Nanobody design against a Trichomonas vaginalis KilA-N domain-containing protein

Target, KilA-N domain-containing protein: MEKKLHAKDEVMKAKDKSIQKRIPRSVPKGKEKNYKYMIYTEEMENEEDRDMVMLHLVRRNNKSFYDLAKIYKSDRNWFYRENLPISMTPNEDVKQIVQDTLPQTHYDMKGCTILTFKEDLPLLKEKITEYFDNFKQVE

Starting nanobody, numbered sequentially rather than by an antibody scheme: EVQLVESGGGLVQAGGSLRLSCAASGSISNIHYMGWYRQAPGKQRVVVASISRDGRARYSNSVKGRFTISRDNAKNTVYLQMNSLKPEDTAVYYCWLLLYSGNQYWGQGTQVTVSS

Computed backbone of the complex, before any changes:
Amino acid sequence: MEKKLHAKDEVMKAKDKSIQKRIPRSVPKGKEKNYKYMIYTEEMENEEDRDMVMLHLVRRNNKSFYDLAKIYKSDRNWFYRENLPISMTPNEDVKQIVQDTLPQTHYDMKGCTILTFKEDLPLLKEKITEYFDNFKQVE
Amino acid sequence: EVQLVESGGGLVQAGGSLRLSCAASGSISNIHYMGWYRQAPGKQRVVVASISRDGRARYSNSVKGRFTISRDNAKNTVYLQMNSLKPEDTAVYYCWLLLYSGNQYWGQGTQVTVSS
């Protein structure tokens, strides 16, 4: 896991936090399902790292998601869910799923990013999908 | 229904070598990774090395260049050659495997003690 990804991670984290500060949280208790969640991919620049991929974890409300529309429509959109309640903690839970699924030598995590191997993506997607499918609250 | 049996642990002087073996048996299909974790007294269990079905090995930084993991897919067996052992390598070493289903299995552990 290499240091050269740190600069890109800091830029994406800063932009993400700026957008999240604008999201209002004044909706009624337990009834808000305004959030979208996406995990999108970033290809590694070095040939030596071509078997790895960077996953970016983003949660947005419906109004702030437009900044990601280009990525959402592209093949970088790896995982997507919408109509999520504010009570979910998807970034924390996705990170925990990765930690529970793979040895520590198979991932590196910084902020809202996860560096991992492409060969592990199908297993991770299965586990992440199970989490979101089982989280359906009707509240 | 999957059983992992470790062997090869023991007491060794610093600078010495040990070779760990672990055989998997039972209702085994589609092993993705095999590997070794270790747990030192009062510490959490951490990965030492892992190896994929096609032989791609990964190592923690603390053991790179000193330890070598290898795998015999026909025997469902993983090996850890530990060279240039240091007192900080003292731990219980656990065999581990991960199936393509995501199920994980652990051995009972074998003690490695490195005296100075």
């Amino acid at each position: 896991m290499e240091k050269k990804l740190h600069a890109k991670d800091e830029v994406m984290k800063a932009k993400d936090k700026s957008i999240q500060k604008r999201i209002p949280r004044s909706v009624p208790k337990g009834k808000e399902k305004n959030y979208k969640y996406m995990i999108y991919t970033e290809e590694m620049e070095n040939e030596e790292d071509r078997d790895m991929v960077m996953l970016h974890l983003v949660r947005r409300n419906n109004k702030s998601f437009y900044d990601l529309a280009k990525i959402y429509k592209s093949d970088r959109n790896w995982f997507y869910r919408e109509n999520l309640p504010i009570s979910m903690t998807p970034n924390e839970d996705v990170k925990q799923i990765v930690q529970d699924t793979l040895p520590q030598t198979h991932y590196d995590m910084k902020g809202c990013t996860i560096l991992t191997f492409k060969e592990d993506l199908p297993l991770l997607k299965e586990k992440i999908t199970e989490y979101f499918d089982n989280f359906k609250q009707v509240e | 229904e999957v059983q992992l049996v470790e062997s090869g642990g023991g007491l060794v002087q610093a600078g010495g070598s040990l070779r760990l073996s672990c055989a998997a048996s039972g209702s085994i299909s589609n092993i993705h990774y095999m590997g070794w974790y270790r747990q030192a007294p009062g510490k959490q269990r951490v990965v030492v090395a892992s190896i994929s079905r096609d032989g791609r090995a990964r190592y923690s930084n603390s053991v790179k260049g000193r330890f070598t993991i290898s795998r015999d897919n026909a025997k469902n067996t993983v090996y850890l050659q530990m060279n240039s052992l240091k007192p900080e390598d003292t731990a219980v070493y656990y065999c581990w495997l991960l199936l393509y289903s995501g199920n994980q299995y652990w051995g009972q552990g074998t003690q490695v003690t490195v005296s100075s």

All structures and outcomes here are computed predictions, not assay measurements.

Round 1. L98T changes the binder's CDR3 Leu98, which grazes target Thr101, Leu102 and Leu123. With L98T, the binder likely ranks far below the starting design, which remains the current lead. No reliable binding pose emerges. Threonine is shorter and more polar, so it may cover the two target leucines poorly.

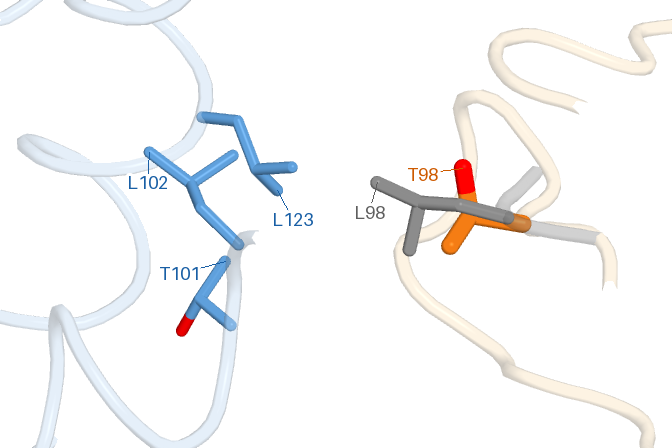
L98T overlaid on the earlier pose near target Thr101, Leu102 and Leu123, with the old side chain gray, the new one orange and target residues blue. Each close-up shows one of several predicted models, with close polar atoms joined by dashes; a bond that most other predictions lack is treated as absent in the text.

Round 2. R56D/R58D/G102E adds three acids to the binder. In CDR2, Arg56 forms a salt bridge with target Glu119, while Arg58 pairs with target Asp51 and rests against His106 and Phe117. CDR3 Gly102 skims target Leu123 and Lys127. In short: much worse predicted binding. The variant cannot be placed with confidence. Both salt bridges may turn into repulsions, though the three effects cannot be separated.

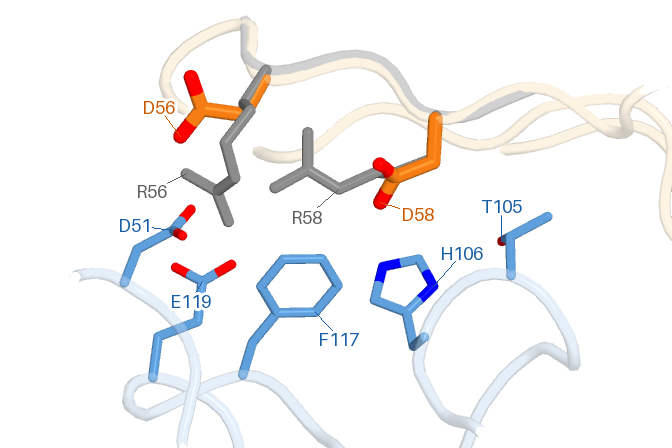
R56D and R58D overlaid on the earlier pose near target Asp51, His106, Phe117 and Glu119.

Round 3. S52T adds a methyl group to CDR2 Ser52, which lightly contacts target Glu119. The S52T variant is predicted to bind less strongly than the current lead. Its placement is uncertain. The faint original contact explains little, but a branched side chain may be awkward here.

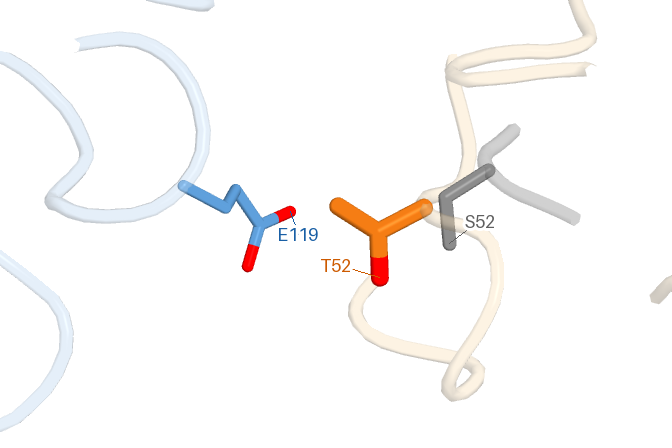
S52T beside target Glu119.

Round 4. Q104N shortens the binder's CDR3 Gln104, which hydrogen-bonds to the backbone of target Asp100. Predicted verdict: a large loss. There is no dependable pose to inspect. Asparagine keeps the amide but is one methylene shorter, suggesting that the bond needs glutamine's reach.

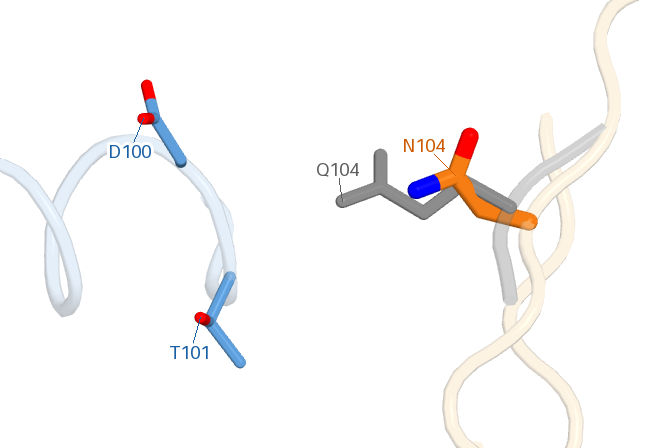
Q104N overlaid on the earlier pose near target Asp100 and Thr101.

Round 5. R58I replaces binder Arg58, the partner of target Asp51, His106 and Phe117. Relative to the current lead, R58I makes a better predicted binder, and it is carried forward. Ile58 gives up the salt bridge but sits against target Thr105, His106 and Phe117. Binder His32 now leans on target Glu119 and binder Ser50 hydrogen-bonds to target His106, while framework Val47 loses contact with target Gln104. A compact hydrophobic side chain seems to suit this ring-lined patch well enough to outweigh the lost charge pair.

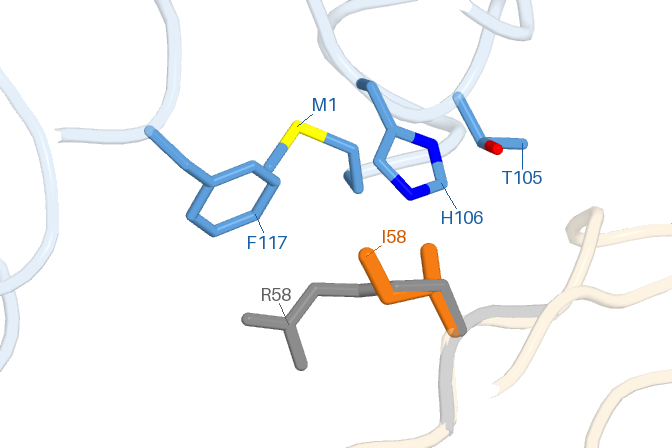
R58I near target Thr105, His106 and Phe117, with the old binder overlaid on the new pose.

Round 6. Y33R/R56L/Y100M alters all three binder CDRs. CDR1 Tyr33 lies against target His106 and Asp120 and hydrogen-bonds to Glu119 and Asp120. Arg56 contacts target Phe117 and pairs with Glu119, and CDR3 Tyr100 brushes target Leu123 and Glu126. With these changes, the binder likely ranks far below the current lead. No convincing pose results. Losing the polar contacts to both target acids is a plausible cause, but no single change can be blamed.

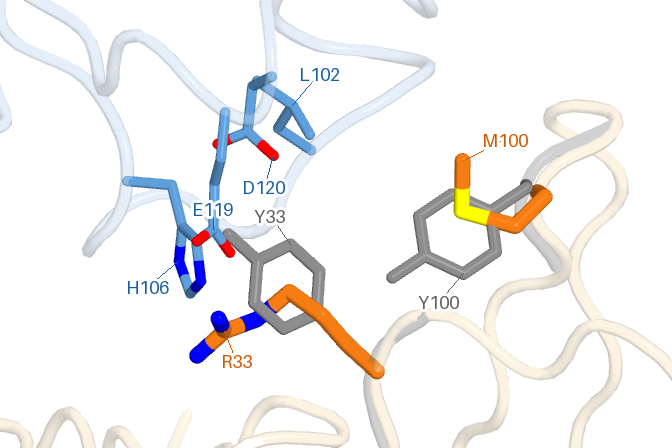
Y33R and Y100M overlaid on the earlier pose near target His106, Glu119 and Asp120.

Round 7. Y33D/S52D/S101W replaces binder Tyr33, which bonds to target Glu119 and Asp120, and two lightly engaged serines: Ser52 near target Glu119, and CDR3 Ser101 near target Leu123, Glu126 and Lys127. The short version: predicted binding is far weaker. The complex is too uncertain to assign contacts. The new aspartates may repel the target's acids, and tryptophan's bulk could add crowding.

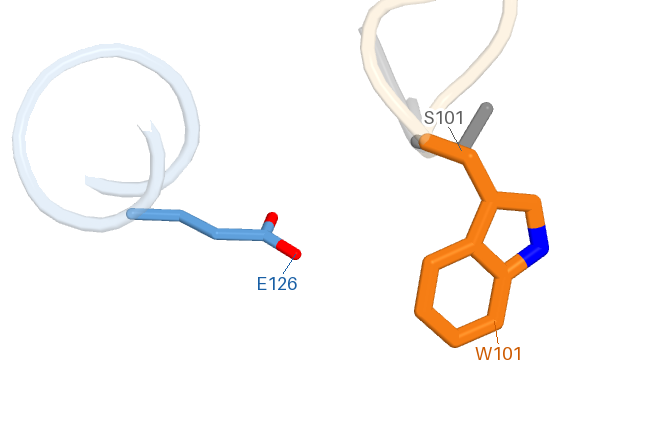
S101W overlaid on the earlier pose beside target Glu126.

Round 8. Y33R/Y100M/S101R removes the binder's Tyr33 ring from target His106 and Asp120, and changes binder Tyr100 and Ser101, both in faint contact with target Leu123 and Glu126. This variant is expected to bind much less strongly than the current lead. It has no trustworthy pose. Although arginine complements the nearby acids in charge, it may not reproduce tyrosine's fit. Y100M accompanies Y33R both here and in round 6, so either could be responsible.

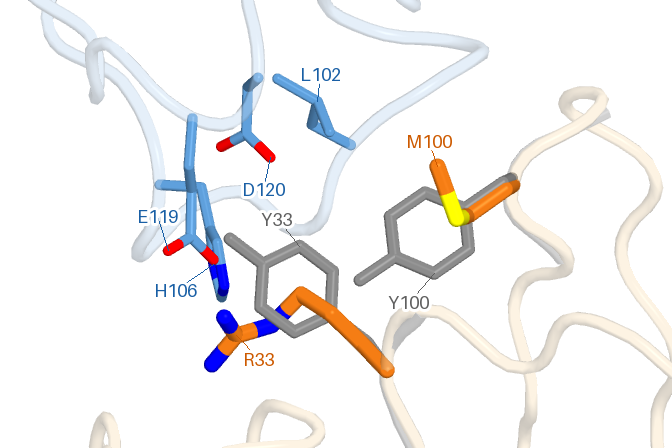
Y33R and Y100M superimposed on the earlier pose, with target Leu102, His106, Glu119 and Asp120.

Round 9. S52Y puts a large ring in place of binder Ser52, which only just reaches target Glu119. Predicted verdict: a large loss. No clear binding arrangement is found. Both threonine and tyrosine keep a hydroxyl, and the larger fares worse, which suggests limited room at this position.

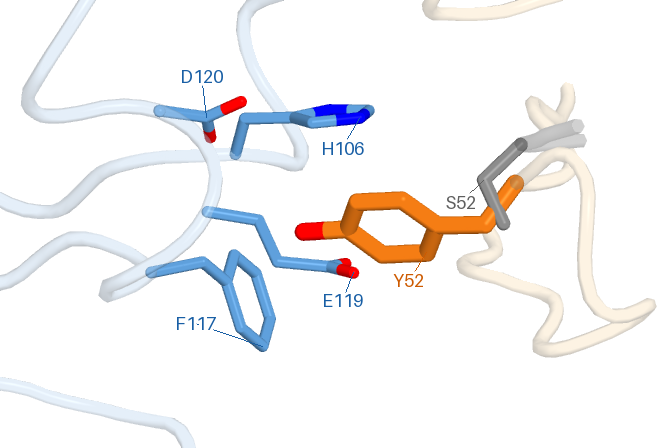
S52Y among target His106, Phe117, Glu119 and Asp120.

Round 10. W96Y changes CDR3 Trp96, which rests on target Pro103. Relative to the current lead, W96Y is predicted to make a far poorer binder. Its contacts cannot be read reliably. Proline packs well against aromatic faces, and tyrosine's smaller ring may offer too little surface to stand in for the indole.

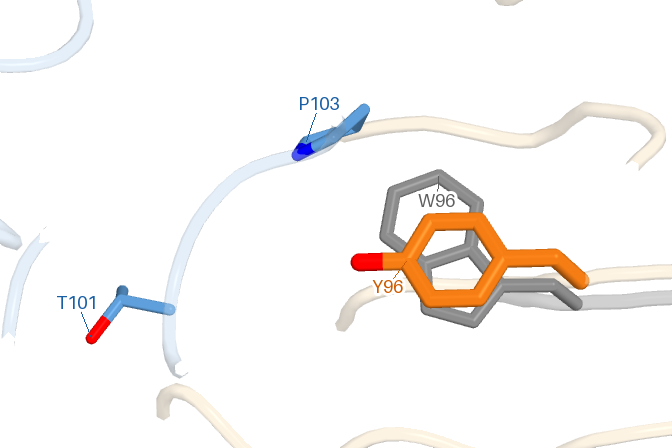
W96Y beside target Thr101 and Pro103.

Round 11. R56Y replaces binder Arg56, which lies against target Phe117 and forms a salt bridge with Glu119. With R56Y, the binder likely ranks below the current lead. Tyr56 keeps the Phe117 contact but cannot form the salt bridge. Positive charge therefore appears to matter here, and packing alone does not seem to compensate.

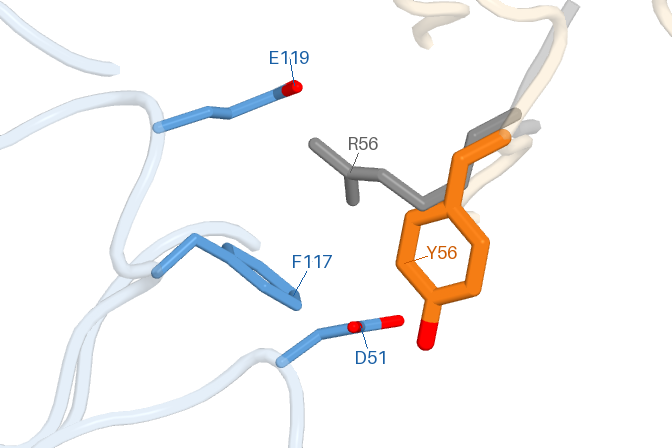
R56Y near target Asp51, Phe117 and Glu119.

Round 12. I58H changes binder Ile58, which nestles against target Thr105, His106 and Phe117. In brief: worse predicted binding. His58 keeps the two ring contacts but loses Thr105, while binder Tyr33 gains a hydrogen bond to target His106. Neither histidine nor the original arginine packs against Thr105, so isoleucine's advantage may be its fuller nonpolar fit.

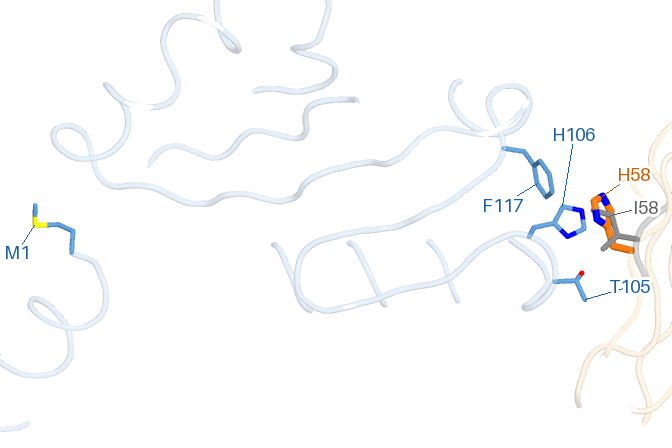
I58H near target Thr105, His106 and Phe117.

Round 13. Y33M changes only binder Tyr33, with its packing against target His106 and Asp120 and its hydrogen bonds to Glu119 and Asp120. The Y33M variant is predicted to bind far less strongly than the current lead. No credible pose is obtained. Methionine is hydrophobic but has neither ring nor hydroxyl, suggesting that one or both are needed. This also fits rounds 6 to 8.

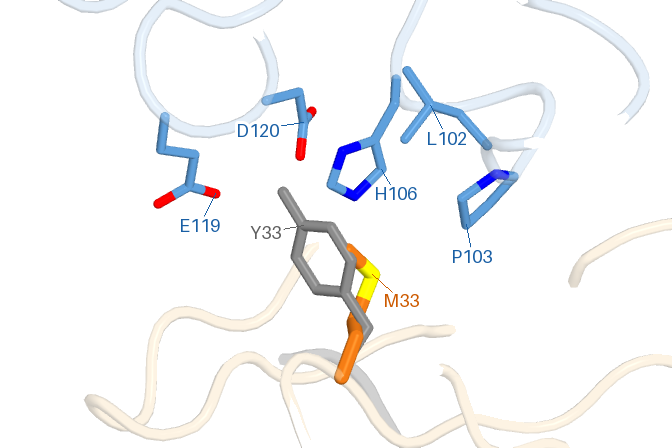
Y33M near target Pro103, His106, Glu119 and Asp120.

Round 14. Y33E/S50N/G102R replaces binder Tyr33 beside the target's acidic pair, CDR2 Ser50, which hydrogen-bonds to target His106, and Gly102, which skims target Leu123 and Lys127. Predicted verdict: a large loss. The binding geometry is unresolved. Glutamate may repel target Glu119 and Asp120, and losing Tyr33 could be enough by itself, so little can be inferred about the other two changes.

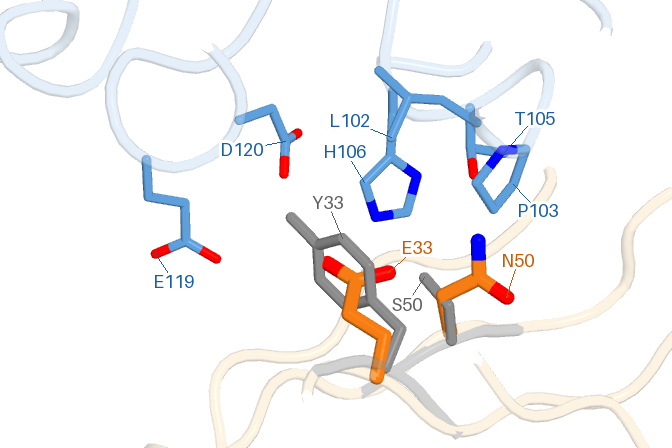
Y33E and S50N overlaid on the earlier pose near target Thr105, His106, Glu119 and Asp120.

Round 15. S50D puts an acid at binder Ser50, the hydrogen-bond partner of target His106. Relative to the current lead, S50D makes a better predicted binder, and it is kept alongside R58I. Asp50 retains the hydrogen bond and also packs against His106. Two hydrogen bonds disappear, from binder His32 to target Asp120 and from binder Tyr33 to target Glu119, as does a close like-charge approach between binder Asp54 and target Glu119. The gain may come from a carboxylate engaging histidine more fully, from reduced repulsion, or from both.

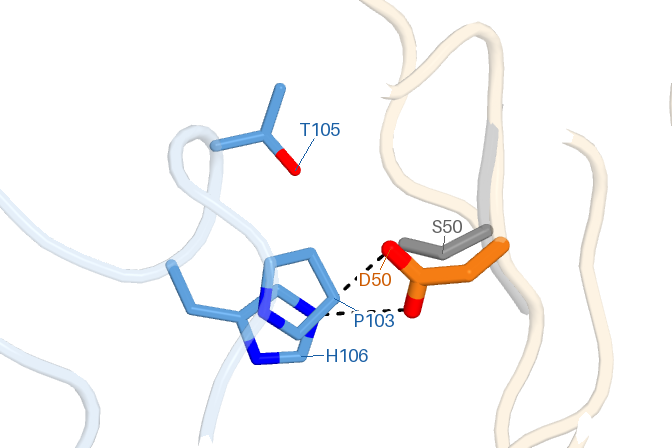
S50D near target Pro103, Thr105 and His106.

Round 16. R53I/Y100R/S101T changes three binder residues. CDR2 Arg53 has no consistent target contact, Tyr100 brushes target Leu123 and Glu126, and Ser101 grazes target Leu123 and Lys127. With these changes, the binder likely ranks above the current lead, and all three are kept. Ile53 likewise has no stable partner, and Arg100 and Thr101 make the same faint contacts as before. Binder His32 regains its hydrogen bond to target Asp120. Arg100 might benefit from the charge of target Glu126, but the direct contacts do not explain the gain, and no change is isolated.

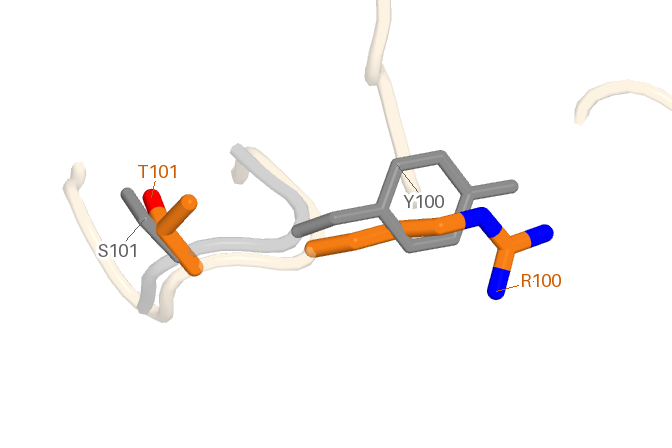
Y100R and S101T, with no target residue close enough to draw.

The best design carries S50D/R53I/R58I/Y100R/S101T. It is predicted to bind far better than the starting nanobody, and its interface is modelled with confidence.

Final sequence: EVQLVESGGGLVQAGGSLRLSCAASGSISNIHYMGWYRQAPGKQRVVVADISIDGRAIYSNSVKGRFTISRDNAKNTVYLQMNSLKPEDTAVYYCWLLLRTGNQYWGQGTQVTVSS

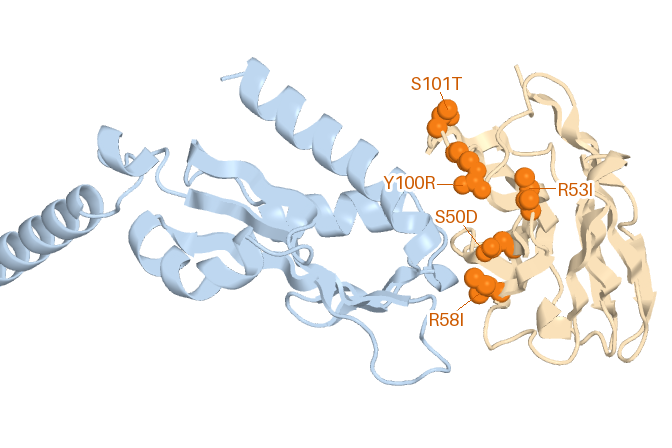
The whole final complex, with the target pale blue, the binder pale orange and side chains that differ from the start as orange spheres.

The predictions favor a binder that surrounds target His106 and satisfies the acidic pair Glu119 and Asp120. Binder Tyr33 does both, packing against all three and hydrogen-bonding to both acids in the final model. Binder His32 adds a hydrogen bond to Asp120, and Arg56 supplies a positive charge for Glu119. Beside His106, the preferred binder residues are aspartate at 50 and a compact, nonpolar isoleucine at 58, which also covers target Thr105 and Phe117.

In CDR3, the predictions favor Trp96's broad ring on target Pro103, which framework Val47 also contacts, along with hydrophobic Leu98 against target Leu123 and Gln104 long enough to reach the backbone of target Asp100. Binder positions 53, 100 and 101 accept change, at least in one combination. The predictions argue against replacing binder Tyr33, enlarging Ser52, removing the charge of Arg56 or shrinking Trp96, Leu98 or Gln104. Adding acids opposite the target's acidic pair also looks unfavorable, though that evidence comes only from combined changes.